Nanobody design against a Paenibacillus DUF4467 protein

The target is a DUF4467 domain-containing protein from an unclassified Paenibacillus.

Target sequence: MKFLFPVVFLVALTGCVRSDVQSFASNKMINWENRVYMVTDQQVKNTDKLLGTIKLKSDKEKDLNANYSSNFYSVGTAVYSIVGLDYKDSIAIQEDGDKYFKANSNK

Starting nanobody, numbered sequentially rather than by an antibody scheme: QVQLQESGGGLVQAGGSLRLSCKASGILVRSYQMTWYRQAPGKERELVALIETSGRASTVDSVKGRFTISRDNVQNTVYLEMNNLKPEDTAVYYCNAVHLKLEIQYWGQGTQVTVSS

A model of the two together, with the target as the first chain:
């Protein structure tokens, strides 16, 4: 069990939490090559290499330890590198309509 | 009922070429993301190429420059053109159709490609 940080900041559970805690259930996350990426609202058009596809979609926290998983993106969703960026820092995730969104890792 | 039927596999010498076909019925290929996967004995199935509904075609690095995916919306068929084949390309090749919004997937039964040295 690795949720010791509810202890760290649950003193503030009434309202001092950051906005990212308020949006936790809506966060779009990808586990890719043993890194967790948070998808942003920044669209990118300069995608490069096809890195793979999402292999597992699950809303259960324990399942998001699986490589190539997401809590949001359907199985089969394409993942690309971004021109000029290291995939260990940022990747692009496909959405409908030729849209690709930047996802950033938390190193 | 939806069916994906692969064809065009076989035995070929290293350096040779094959063209795989995936004929779809029950869906329109233009409305799905169409994907080729392959699986060698004892290995996990791996992505080879995909073509998005927009028509954007992509291949993984290991086959880039040798394999090309394409789509014929009139014939309702997806192709994998495979050139400069190597023994490590030996696998069963599977066609896959995904509707990302509806979360629906279909799979073909596969076609064997064997590349001899």
């Amino acid at each position: 069990m690795k949720f010791l940080f509810p202890v760290v900041f649950l003193v503030a559970l009434t309202g001092c939490v950051r906005s990212d805690v308020q949006s936790f259930a809506s966060n779009k996350m990808i586990n890719w090559e043993n890194r967790v990426y948070m998808v942003t609202d920044q669209q990118v058009k300069n995608t490069d290499k096809l890195l793979g596809t999402i292999k597992l979609k699950s809303d259960k926290e324990k399942d998001l330890n699986a490589n190539y998983s997401s809590n949001f993106y359907s199985v089969g969703t394409a993942v690309y590198s971004i021109v000029g960026l290291d995939y260990k820092d940022s990747i692009a995730i496909q959405e409908d309509g030729d849209k690709y969104f930047k996802a950033n890792s938390n190193k | 009922q939806v069916q994906l039927q692969e064809s065009g596999g076989g035995l070929v010498q290293a350096g040779g070429s094959l063209r795989l076909s995936c004929k779809a019925s029950g869906i329109l290929v233009r409305s799905y993301q169409m994907t080729w996967y392959r699986q060698a004995p004892g290995k996990e199935r791996e992505l080879v190429a995909l073509i998005e509904t927009s028509g954007r075609a992509s291949t993984v690095d290991s086959v880039k420059g040798r394999f090309t995916i394409s789509r014929d919306n009139v014939q309702n068929t997806v192709y994998l053109e495979m050139n400069n084949l190597k023994p490590e390309d030996t696998a069963v090749y599977y066609c896959n159709a995904v509707h990302l919004k509806l979360e629906i997937q279909y799979w073909g039964q596969g076609t064997q490609v064997t590349v001899s040295s």

All structures and binding outcomes here are computed predictions, not laboratory measurements.

The first candidate is p.Glu103Thr in the binder's CDR3, where glutamate forms a salt bridge with target Lys57 and packs against and hydrogen-bonds to Ser74. The predicted interaction is weaker than that of the reference, the best design so far. Threonine keeps only the Ser74 hydrogen bond, and binder Leu100 leaves target Gly76. Losing the charge pair is the likely cost.

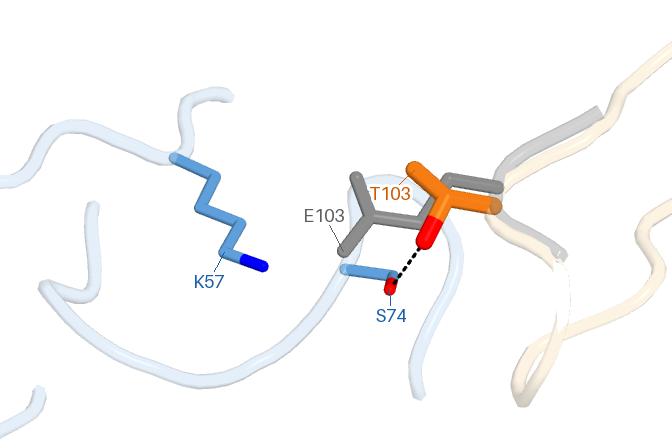
The p.Glu103Thr edit beside target Lys57 and Ser74, with the old side chain gray, the new one orange and target residues blue. Only one of the repeated predictions is pictured each time, with dashes for its possible hydrogen bonds; the discussion ignores those that don't recur across predictions.

In CDR2, p.Arg56Ile replaces an arginine that hydrogen-bonds to target Thr47 and Tyr100 and packs against Tyr80 and Tyr100. Predicted affinity roughly matches the reference, which stays. Isoleucine trades all of these for packing against target Asp98, so the arginine's contacts seem dispensable.

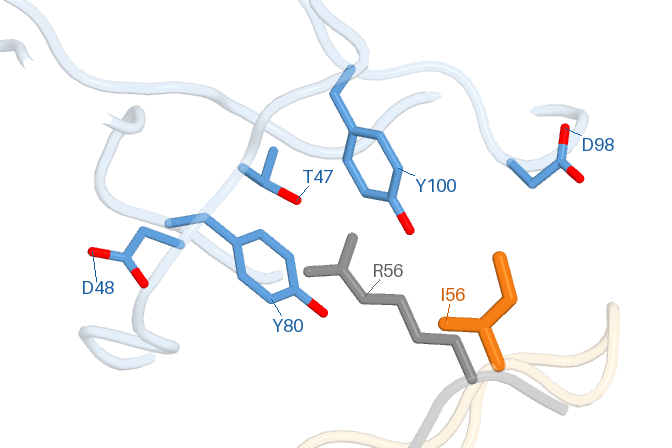
The p.Arg56Ile edit with target Thr47, Tyr80, Asp98 and Tyr100.

Next comes p.Leu100Ala/p.Lys101His in CDR3. Leu100 lies against target Gly76 and Thr77 and hydrogen-bonds through its backbone to Ser74, while Lys101 has no stable contact. With these edits, binding would probably be severely compromised. The model cannot place the binder reliably. Lost leucine packing is a plausible cause, though neither edit is tested alone.

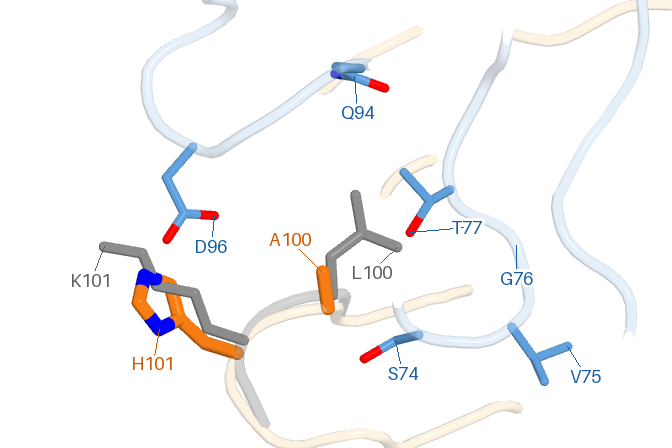
The p.Leu100Ala/p.Lys101His edits with target Ser74, Gly76, Thr77 and Asp96.

Candidate p.Lys101Ser/p.Glu103Gln changes the same unengaged lysine and the glutamate paired with target Lys57. The modelled interaction is weaker than the reference's. Ser101 hydrogen-bonds to target Asp96, and Gln103 hydrogen-bonds to Lys57 and packs against Ser74, but binder Gln33 loses its bond to target Gln94. A neutral amide may be a poor substitute for the charge.

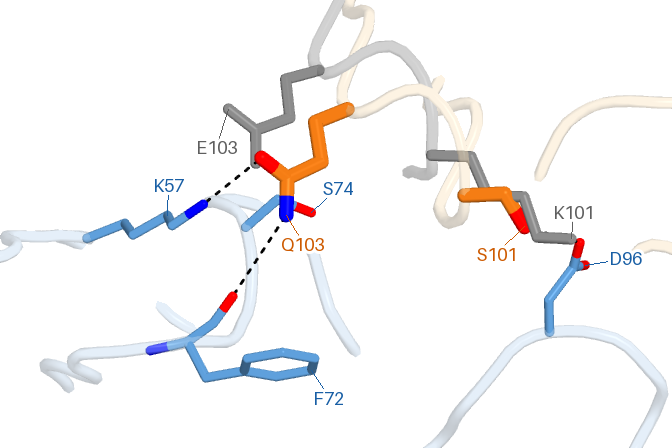
The p.Lys101Ser/p.Glu103Gln edits with target Lys57, Ser74 and Asp96.

Candidate p.Lys101Ser changes only the lysine, which has no steady partner. Expected affinity is about level with the reference, and the edit is not kept. Serine finds no lasting contact either, which points to p.Glu103Gln as the source of the preceding loss.

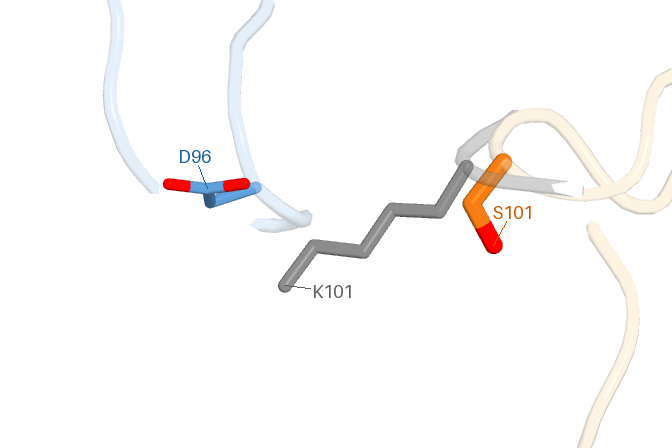
The p.Lys101Ser edit near target Asp96.

In CDR2, p.Ser58Ile replaces a serine that rests against target Leu50 and hydrogen-bonds to Tyr80. Binding would probably suffer greatly. No dependable binding position emerges, perhaps because a larger, branched side chain without a hydroxyl does not fit here.

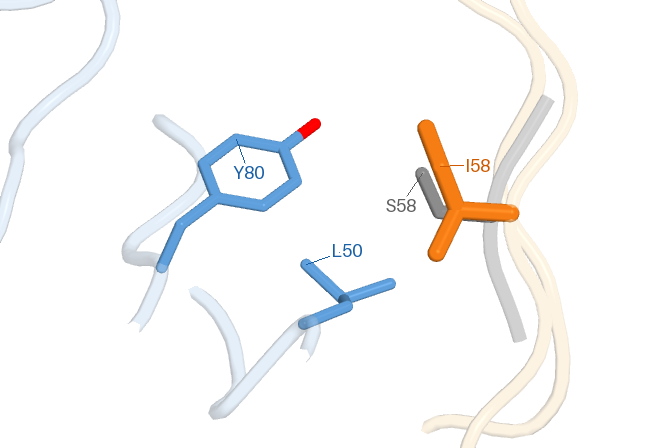
The p.Ser58Ile edit with target Leu50 and Tyr80.

The binder's own Leu50, in CDR2, packs against the target's Leu50. Carrying p.Leu50Ile, the binder forms a predicted interaction comparable to that of the reference, which stands. Isoleucine preserves the contact, suggesting that either aliphatic shape serves.

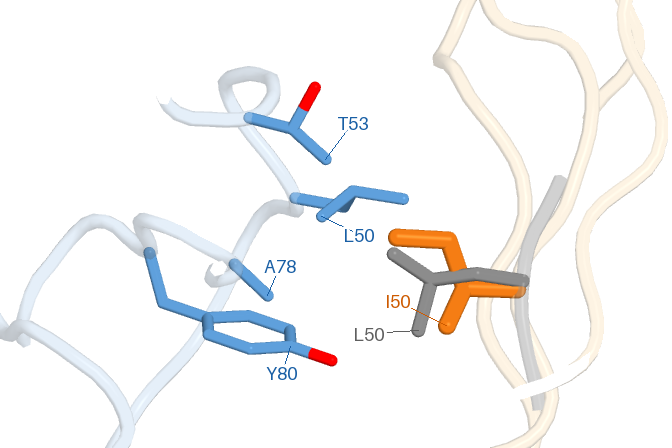
The p.Leu50Ile edit with target Leu50, Thr53, Ala78 and Tyr80.

Candidate p.Arg56Lys alters the arginine that touches target Thr47, Tyr80 and Tyr100. Predicted affinity increases, and this becomes the reference. Lysine keeps the Thr47 hydrogen bond and the packing on both tyrosines but drops the hydrogen bond to Tyr100. Its slimmer tip may fit more easily, although the contacts alone do not explain the gain.

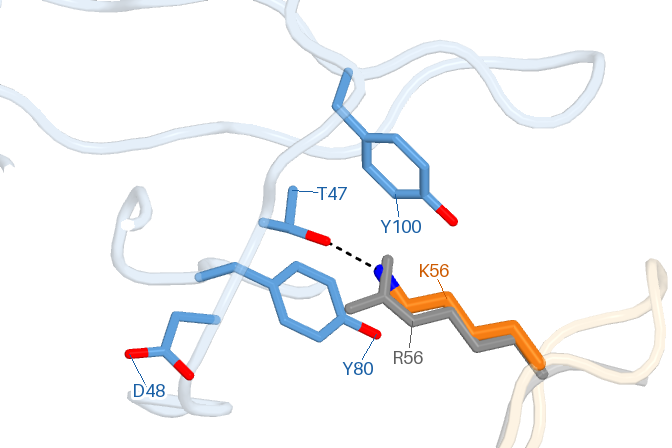
The p.Arg56Lys edit with target Thr47, Tyr80 and Tyr100.

Candidate p.Ser58Arg/p.Leu100Val changes the serine beside target Leu50 and Tyr80 and the leucine against Gly76 and Thr77. Binding would probably be much poorer. Arg58 packs against target Leu50 and Tyr80 and hydrogen-bonds to Thr47 and Tyr100, while binder Lys56 loses Thr47 and Tyr80. Val100 retains only the backbone bond to target Ser74, and binder Gln33 loses Gln94. Crowding in CDR2, reduced packing in CDR3 or both could be responsible.

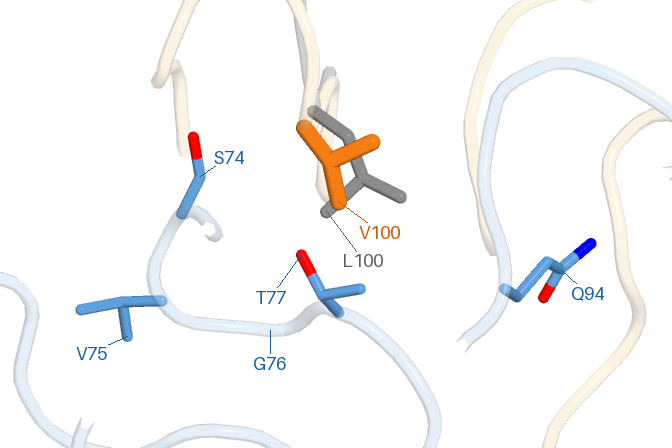
The p.Leu100Val edit with target Ser74, Gly76 and Thr77.

In CDR3, p.Gln105His replaces a glutamine that only grazes target Val75. The computed interaction is stronger, and the edit joins the reference. Histidine packs against Val75 and hydrogen-bonds to its backbone, probably because a polar ring can do both at once. Binder Leu47 also gains packing on target Thr53, while Glu103 gives up its hydrogen bond to Ser74.

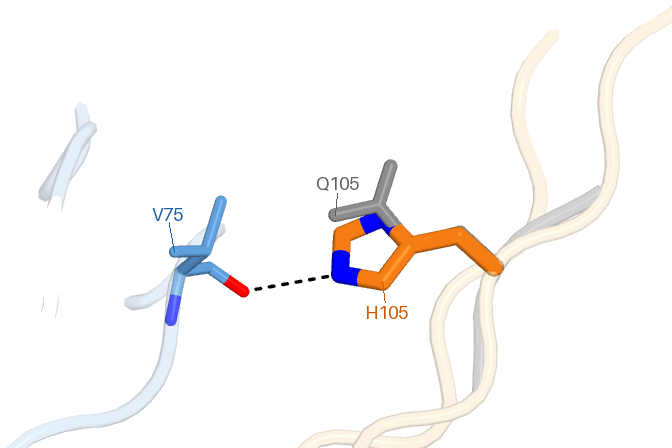
The p.Gln105His edit beside target Val75.

Candidate p.Thr53His/p.Ser54Trp alters two CDR2 residues near target Gly97: the threonine brushes it, and the serine hydrogen-bonds to its backbone. Modelled affinity decreases. His53 has no stable partner, and Trp54 lies against target Asp96, Gly97 and Asp98 without the hydrogen bond. Binder Leu47 and Val60 lose their packing on target Thr53 and Leu50, respectively, so the added bulk may shift the binder.

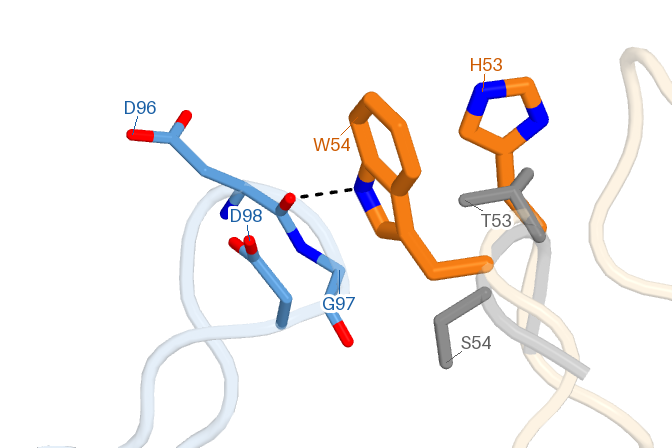
The p.Thr53His/p.Ser54Trp edits with target Asp96, Gly97 and Asp98.

Candidate p.Lys101Arg swaps the CDR3 lysine, still without a regular partner. Binding would probably be much the same, and the reference keeps lysine. Arginine also fails to settle on the target, consistent with a tolerant position.

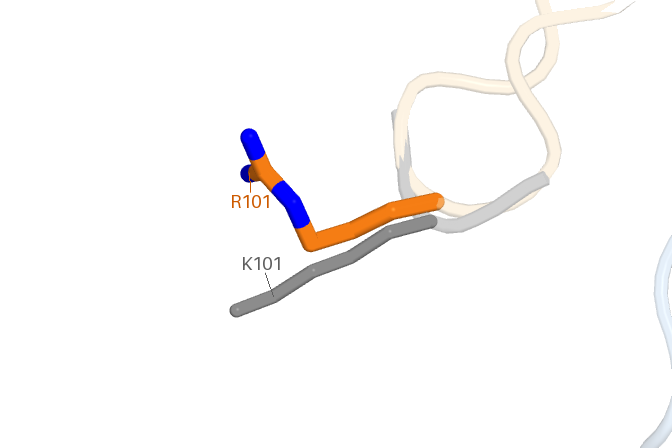
The p.Lys101Arg edit, with no target residue close enough to draw.

Candidate p.Leu50Pro replaces the binder leucine that meets target Leu50. The predicted interaction is far weaker than the reference's. Proline still touches that leucine, and binder Ser54 and Glu103 gain contacts with target Asp98 and Ser74, respectively. However, binder Val60 loses target Leu50, and His105 loses its bond to the Val75 backbone. Unlike isoleucine, proline constrains the backbone and lacks an amide hydrogen, so it may distort the start of CDR2.

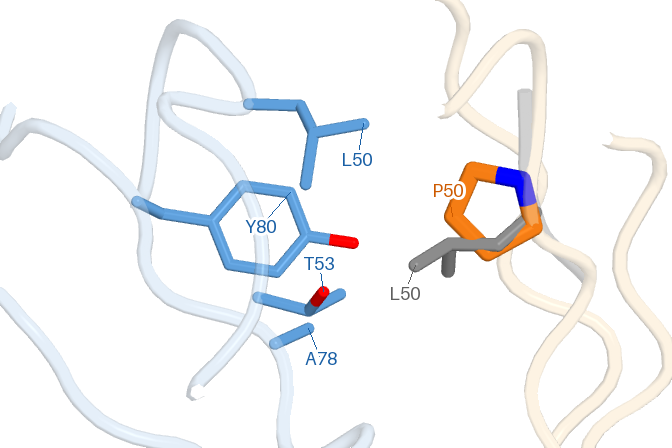
The p.Leu50Pro edit with target Leu50, Thr53, Ala78 and Tyr80.

Candidate p.Thr59Leu/p.Leu100Tyr changes a CDR2 threonine that skims target Leu50 and the leucine against Gly76 and Thr77. Expected affinity falls sharply. The complex has no reliable arrangement. Tyrosine may be too large for the leucine's site, but the effects of the two edits cannot be separated.

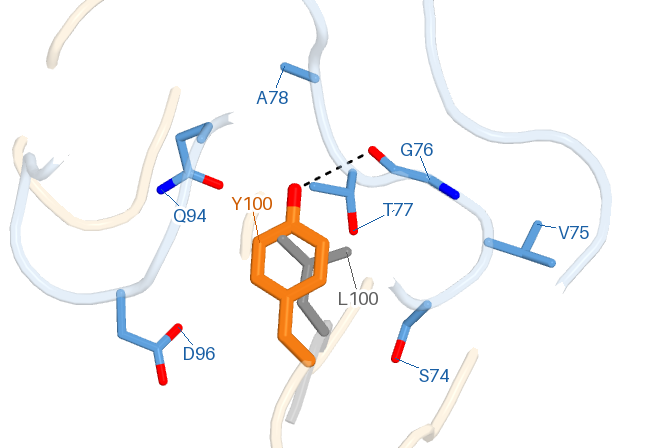
The p.Leu100Tyr edit with target Ser74, Gly76 and Thr77.

In p.Leu28Ala/p.Thr59Glu, the CDR1 leucine has no consistent target contact and the threonine is only marginally near target Leu50. Binding would probably improve, and both edits enter the reference. Ala28 remains unengaged and Glu59 peripheral, while binder Ser54 gains packing on target Asp98. These contacts do little to explain the gain, and neither edit can be credited alone.

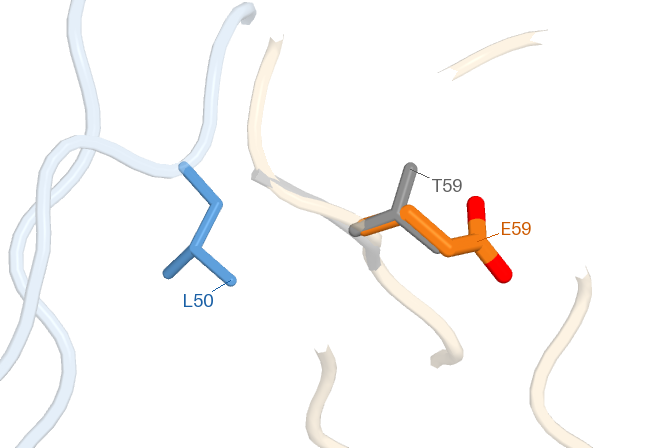
The p.Thr59Glu edit near target Leu50.

Candidate p.Gln33Val/p.Leu100Tyr replaces the CDR1 glutamine that hydrogen-bonds to target Gln94 and the Gly76 backbone, along with the leucine against Gly76 and Thr77. The predicted interaction is much weaker than the reference's. Again the binder cannot be placed with confidence. Valine cannot make the glutamine's hydrogen bonds, but Tyr100 is shared with an earlier large loss and may be enough by itself.

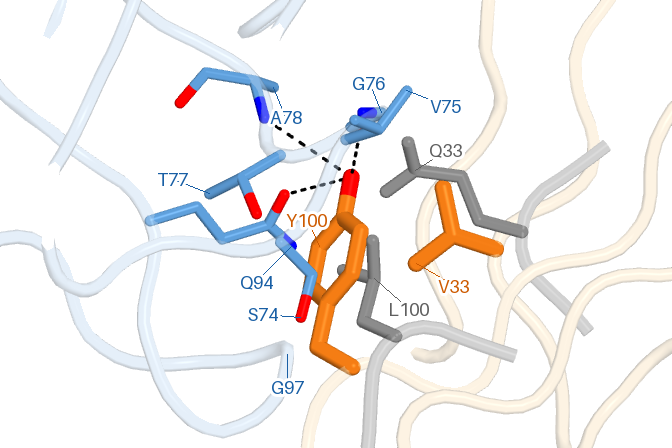
The p.Gln33Val/p.Leu100Tyr edits with target Gly76, Thr77 and Gln94.

The best design carries p.Leu28Ala/p.Arg56Lys/p.Thr59Glu/p.Gln105His. It is predicted to bind far better than the starting nanobody, with a confidently modelled interface.

Final sequence: QVQLQESGGGLVQAGGSLRLSCKASGIAVRSYQMTWYRQAPGKERELVALIETSGKASEVDSVKGRFTISRDNVQNTVYLEMNNLKPEDTAVYYCNAVHLKLEIHYWGQGTQVTVSS

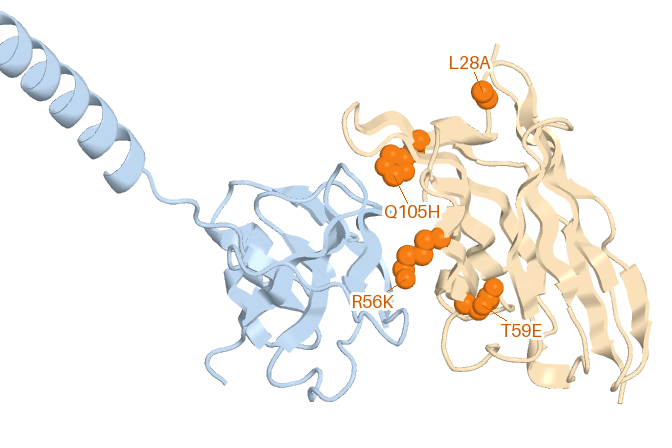
The final complex, with the target pale blue, the binder pale orange and side chains that differ from the start as orange spheres.

Around target Leu50, the predictions favor an aliphatic patch: leucine or isoleucine at binder position 50, supported by framework Leu47 and Val60, with a small serine at 58. Beside target Thr47, Tyr80 and Tyr100, they prefer lysine at binder 56. In CDR3 they favor Leu100 against target Gly76 and Thr77, a negatively charged Glu103 facing Lys57, and His105 at Val75. Binder 101 tolerates serine or arginine, although its lysine pairs with target Asp96 in the final model.

The modelled interface also rests on hydrogen bonds from binder Gln33 to target Gly76 and Gln94, from Tyr37 to Thr53, and from Glu52 to Tyr80, Gln94 and Tyr100, plus a salt bridge from binder Asp61 to target Lys49. None of these is tested in isolation. On the binder, the predictions disfavor proline at 50, isoleucine at 58 and neutral replacements at 103. Arginine at 58, paired bulky residues at 53 and 54, and replacements for Leu100 also fare poorly, though they appear only in combined edits.